# Nanobody designs against a DUF7344 domain-containing protein

The target was a DUF7344 domain-containing protein from Halobacteria.

Target sequence: MERISESPRSALRATTMQRTTDSASLDSMFDALRDPYRRRILTAISDHNPRDINEFTRNKFASISGDEDDPEQLELQLHHSHLPKLVEKGYIDWNHEAQTIRRGSNFDDIAPLLELIDDHADELPAEWP

Starting nanobody, numbered sequentially: EVQLVESGGGVVQPGGSLRLSCAASGFDFDFYAMHWVRQAPGKGPEWVSSITGIGSRKLYADSVKGRFTISRDNSKNTLYLQMNSLRPEDTALYYCARTRRGSGRRGEDLGALDYSSQGTLVTVSS

All structures and effects on binding were computed, and none was tested by experiment.

## T99K

With T99K, the nanobody was expected to be a far weaker binder than the starting design. Its CDR3 residue T99 had rested against target D122 and hydrogen-bonded to it, whereas the lysine design could not be placed reliably. Despite its complementary charge, lysine may have been too long for this spot.

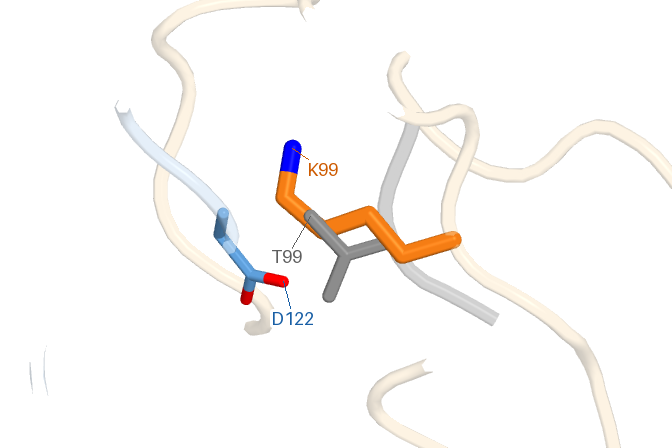
T99K beside target D122, with the old side chain in gray, the new one in orange and the target in blue. Each close-up shows one of several predicted models, with close polar atoms joined by dashes; the text counts only contacts that most of the models share.

## R100H

R100H left predicted binding about the same, and the starting design was retained. In CDR3, R100 had only grazed target D122, and histidine made no lasting contact, so there was probably little to lose.

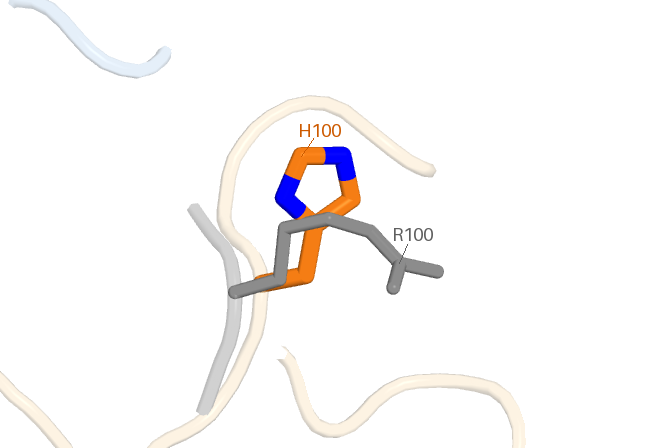
R100H, with no target residue near enough to draw.

## F31M+G53E+S56R+T99S

The combination F31M+G53E+S56R+T99S was expected to bind far more weakly. Binder F31 had lain against target R40, T43 and P129, while G53 had hydrogen-bonded to target D118, S56 to D118 and D119, and T99 to D122. No dependable complex emerged, and the loss could not be assigned to any one mutation.

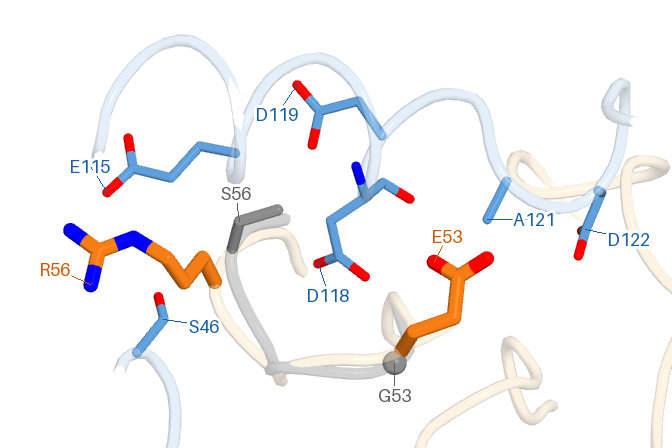
S56R and G53E laid onto the earlier pose, near target E115, D118, D119 and A121.

## D30E

D30E gave what was expected to be a stronger binder and became the best design so far. This CDR1 residue traded a salt bridge with target K60 for one with target R51, although it also approached the target's negatively charged D47. Glutamate's extra methylene probably helped the carboxylate reach R51.

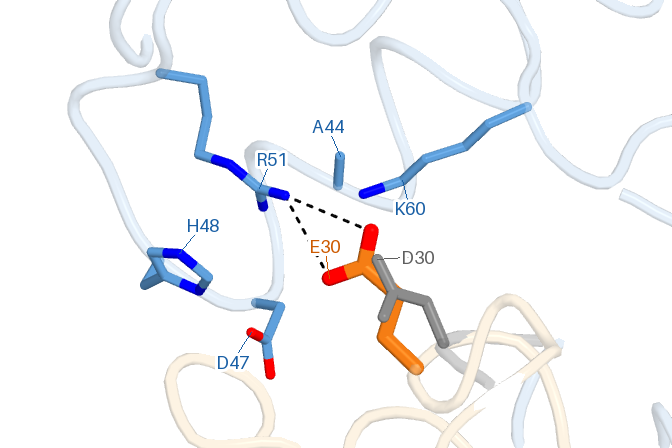
D30E with target D47, R51 and K60.

## A112Y

Adding A112Y produced a weaker predicted binder, so alanine stayed. Neither residue at this framework position touched the target consistently, but the backbone of binder G107 lost its hydrogen bond to target D122. The bulky ring may have acted indirectly by shifting the neighboring loop.

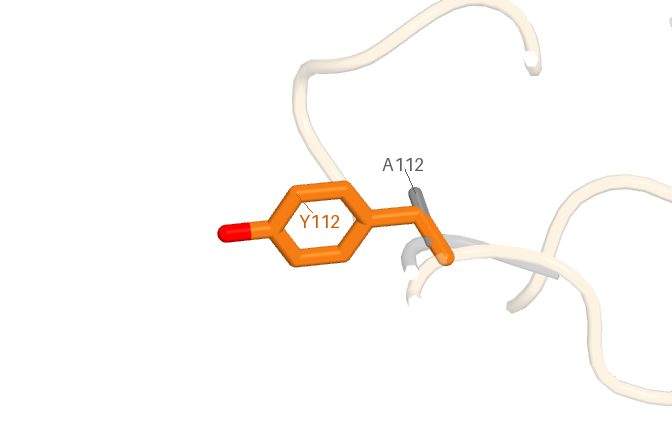
A112Y, with no target residue within drawing range.

## T52R

A far weaker binder was expected from T52R. In CDR2, T52 had hydrogen-bonded to target D118 and fitted against D118 and D119; with arginine, no convincing binding arrangement was found. Size seemed to matter more here than the attraction of opposite charges.

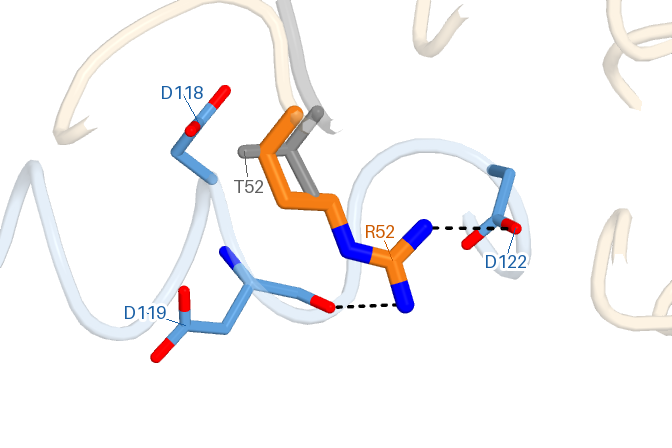
T52R near target D118, D119 and D122.

## G26S+G53D+G55T+S56G

Predicted binding fell sharply with G26S+G53D+G55T+S56G. Binder G26 and G55 had only brushed target F61 and D118, respectively, but G53 and S56 had both hydrogen-bonded to D118. The new design's placement was uncertain. An added acid beside D118 and the lost serine hydroxyl were plausible causes, though neither was tested alone.

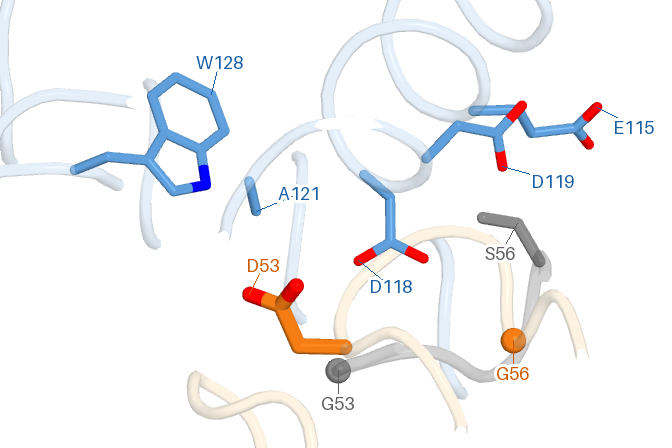
S56G and G53D superimposed on the earlier pose, with target E115, D118, D119 and W128.

## R57Y

The R57Y design was expected to be a weaker binder than the best design so far. Both side chains at this CDR2 position leaned on target D119, so the contacts did not explain the drop. Losing a positive charge near an acidic surface may have contributed.

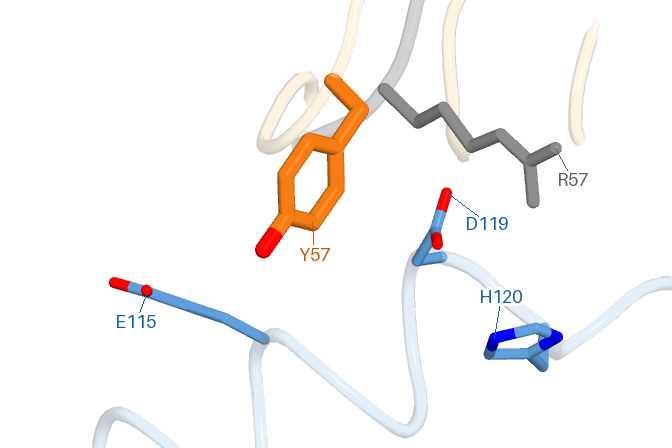
R57Y alongside target E115, D119 and H120.

## D28Y+F31I+S56E+T99K

Together, D28Y+F31I+S56E+T99K made for a much weaker predicted binder. The mutations removed the charge that paired binder D28 with target R40, took away the F31 ring, and put an acid where S56 had bonded to target D118 and D119. No reliable complex was obtained. T99K had been very damaging alone, leaving the others' share unclear.

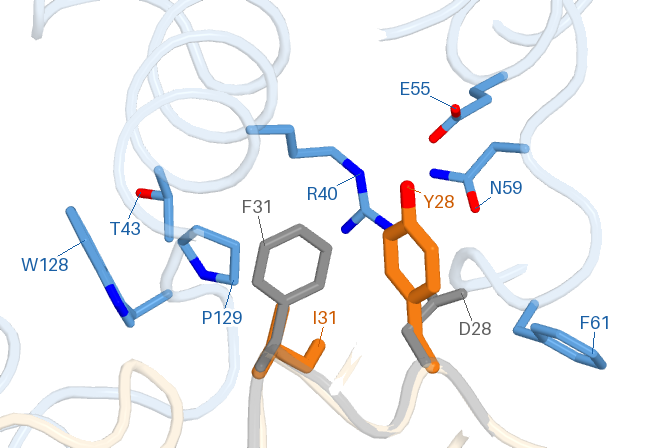
F31I and D28Y overlaid on the earlier pose, near target R40, T43, F61 and P129.

## G53I

G53I was expected to make a stronger binder and was carried forward with D30E. This CDR2 position kept its backbone hydrogen bond to target D118, and the new side chain settled against target A121, suggesting useful nonpolar packing. Elsewhere, binder S75 met target H48, binder I54 lost contact with target D47, and binder R101 approached the like-charged target R40.

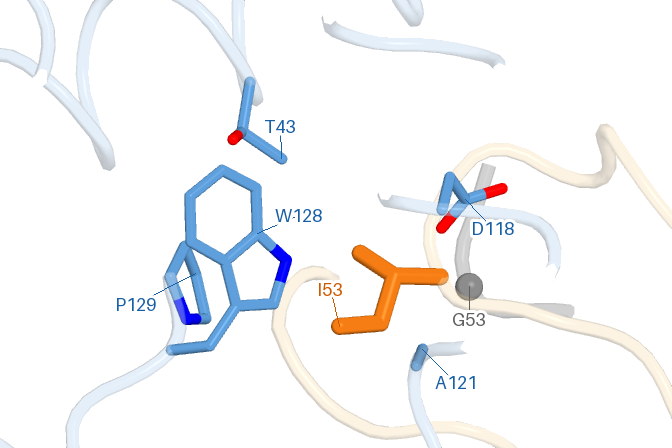
G53I among target D118, A121, W128 and P129.

## I53R

With I53R, the design was expected to be a far weaker binder, and isoleucine was retained. Arginine preserved the backbone bond to target D118, added a salt bridge to it and hydrogen-bonded to the backbone of target P129, while binder T52 lost contact with target D119. These contacts did not account for the large drop; partly burying a charged group may have cost more than the new bonds returned.

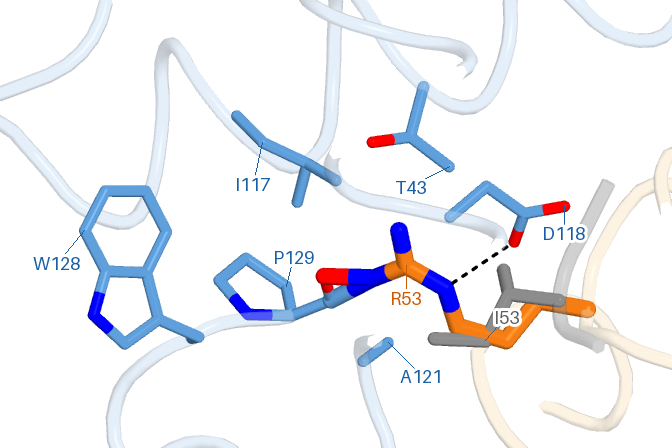
I53R with target I117, D118, A121 and P129.

## A33I+I53L+L110I+L113I

A stronger binder was expected from A33I+I53L+L110I+L113I, which became the best design so far. In CDR1, A33 had scarcely reached target D122, whereas I33 sat against A121 and D122. Binder L53 kept the backbone bond to target D118 and shifted its packing from A121 to P129. Binder positions 110 and 113 had no persistent target contact before or after, and R57 gained a salt bridge with target E123. Better nonpolar fit was a plausible explanation, but no single mutation could be credited.

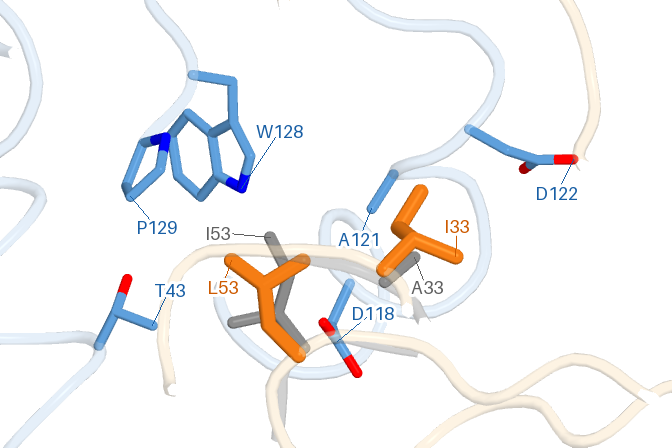
I53L and A33I near target D118, A121, D122 and P129.

## E30Y

E30Y was expected to weaken binding greatly. By this stage, binder E30 formed salt bridges with target R51 and K60. Tyrosine replaced these with packing against target A44, while binder F31 lost contact with target T43 and A44. A neutral ring appeared to be a poor substitute for an acid between basic residues.

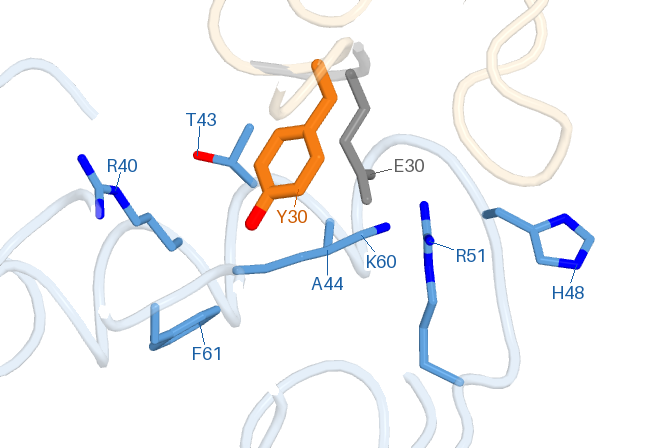
E30Y amid target T43, A44, R51 and K60.

## E30D

Returning to aspartate with E30D gave a weaker predicted binder, so glutamate stayed. The salt bridge to target R51 survived, but the one to K60 did not. As with the earlier D30E result, the longer acid seemed better able to span this site.

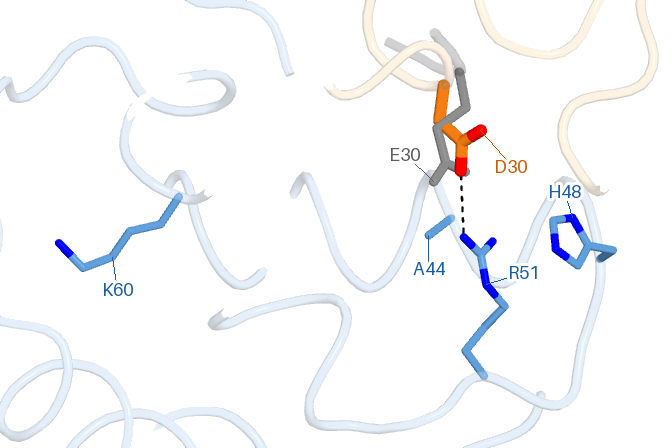
E30D beside target A44, H48, R51 and K60.

## L53R

The design carrying L53R was expected to be a much weaker binder. Arginine retained the backbone bond to target D118 and the contact with P129, but binder T52 drew away from target A121 and binder G55 lost its backbone bond to D118. Together with I53R, this suggested that the site suited a moderately sized nonpolar residue better than a long, charged one.

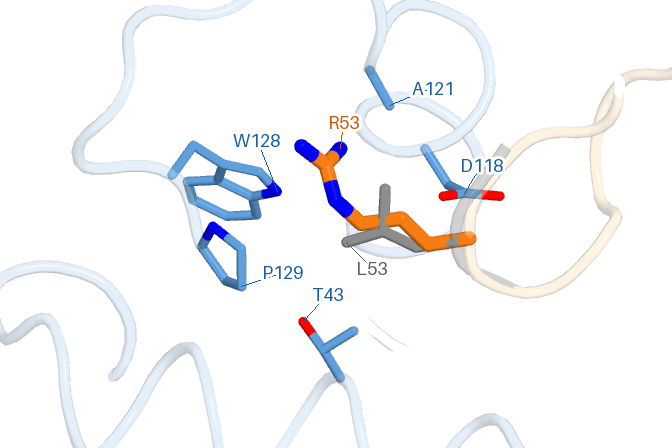
L53R among target D118, A121, W128 and P129.

## T52S

T52S was expected to bind about equally well and was not adopted. Serine maintained the hydrogen bond and packing with target D118 but gave up contact with A121. A small residue bearing a hydroxyl appeared sufficient.

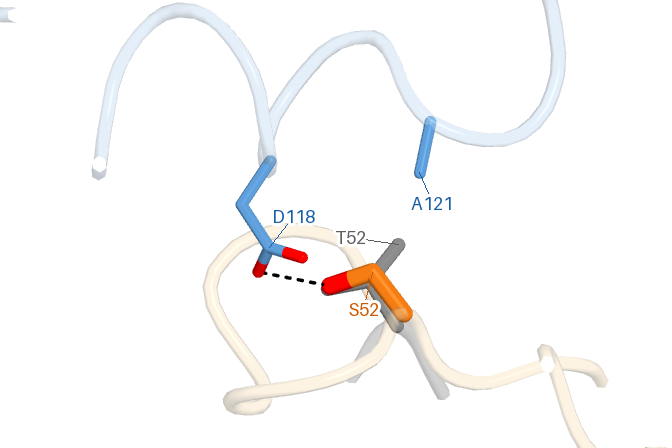
T52S next to target D118 and A121.

## I54T

Predicted binding was far weaker after I54T. This CDR2 residue kept its contacts with target D118 and even added a hydrogen bond, but it no longer touched target D47, and binder G55 lost its backbone bond to D118. Isoleucine's nonpolar bulk between the target helices was probably worth more than the new polar contact.

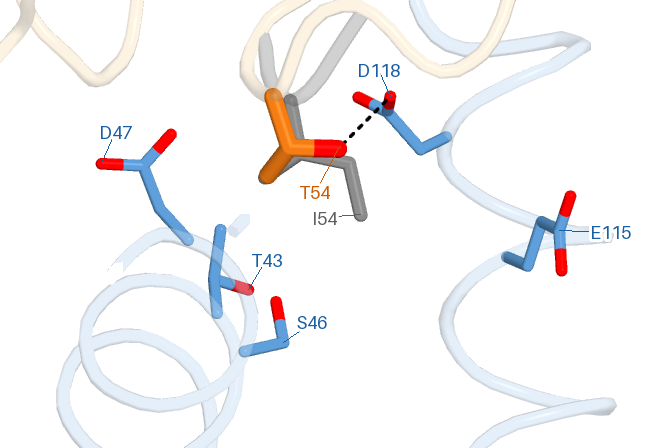
I54T with target T43, S46, D47 and D118.

## F31V

F31V yielded what was expected to be a comparable binder, and phenylalanine was kept. The ring had covered target R40, T43, A44, F61 and P129, whereas valine reached only R40 and P129. The broader coverage apparently added little.

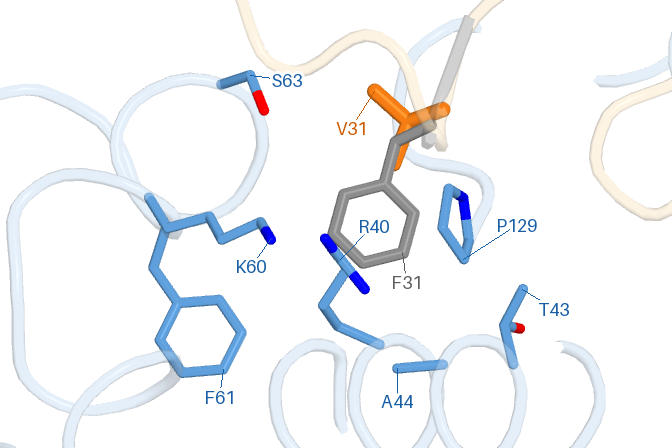
F31V near target R40, T43, A44, F61 and P129.

## The final design and what the predictions favored

The best design overall carried D30E+A33I+G53L+L110I+L113I. Its interface was modeled with confidence, and it was expected to be a far stronger binder than the starting nanobody.

Final sequence: EVQLVESGGGVVQPGGSLRLSCAASGFDFEFYIMHWVRQAPGKGPEWVSSITLIGSRKLYADSVKGRFTISRDNSKNTLYLQMNSLRPEDTALYYCARTRRGSGRRGEDIGAIDYSSQGTLVTVSS

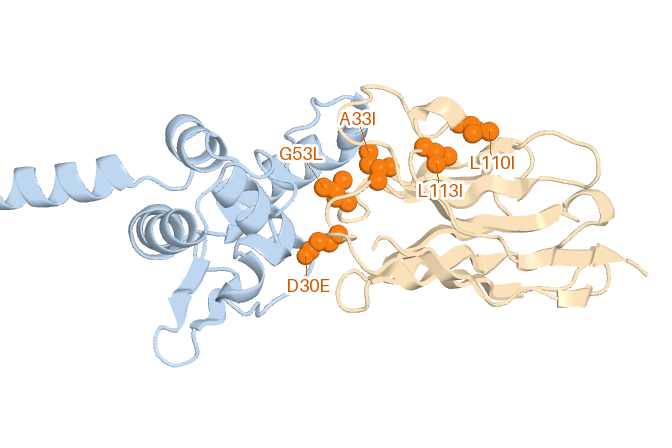
The final complex, with the target in pale blue, the binder in pale orange and side chains that differ from the start as orange spheres.

The predictions favored a CDR2 whose residues 52 to 56 gathered hydrogen bonds around target D118. Within that loop, they preferred threonine or serine at 52, leucine or isoleucine at 53, and isoleucine over threonine at 54. Next door, arginine outperformed tyrosine at 57, near target D119 and E123.

In CDR1, they favored glutamate at 30, long enough to reach target R51 and K60, and accepted either phenylalanine or valine at 31. Isoleucine at 33, against target A121 and D122, was supported only as part of a combination.

The substitutions to avoid were arginine at binder positions 52 or 53, lysine at 99, threonine at 54, and tyrosine at 30, 57 or 112. Although much of this target surface was acidic, the models favored close nonpolar packing and preserved backbone hydrogen bonds over added positive charge.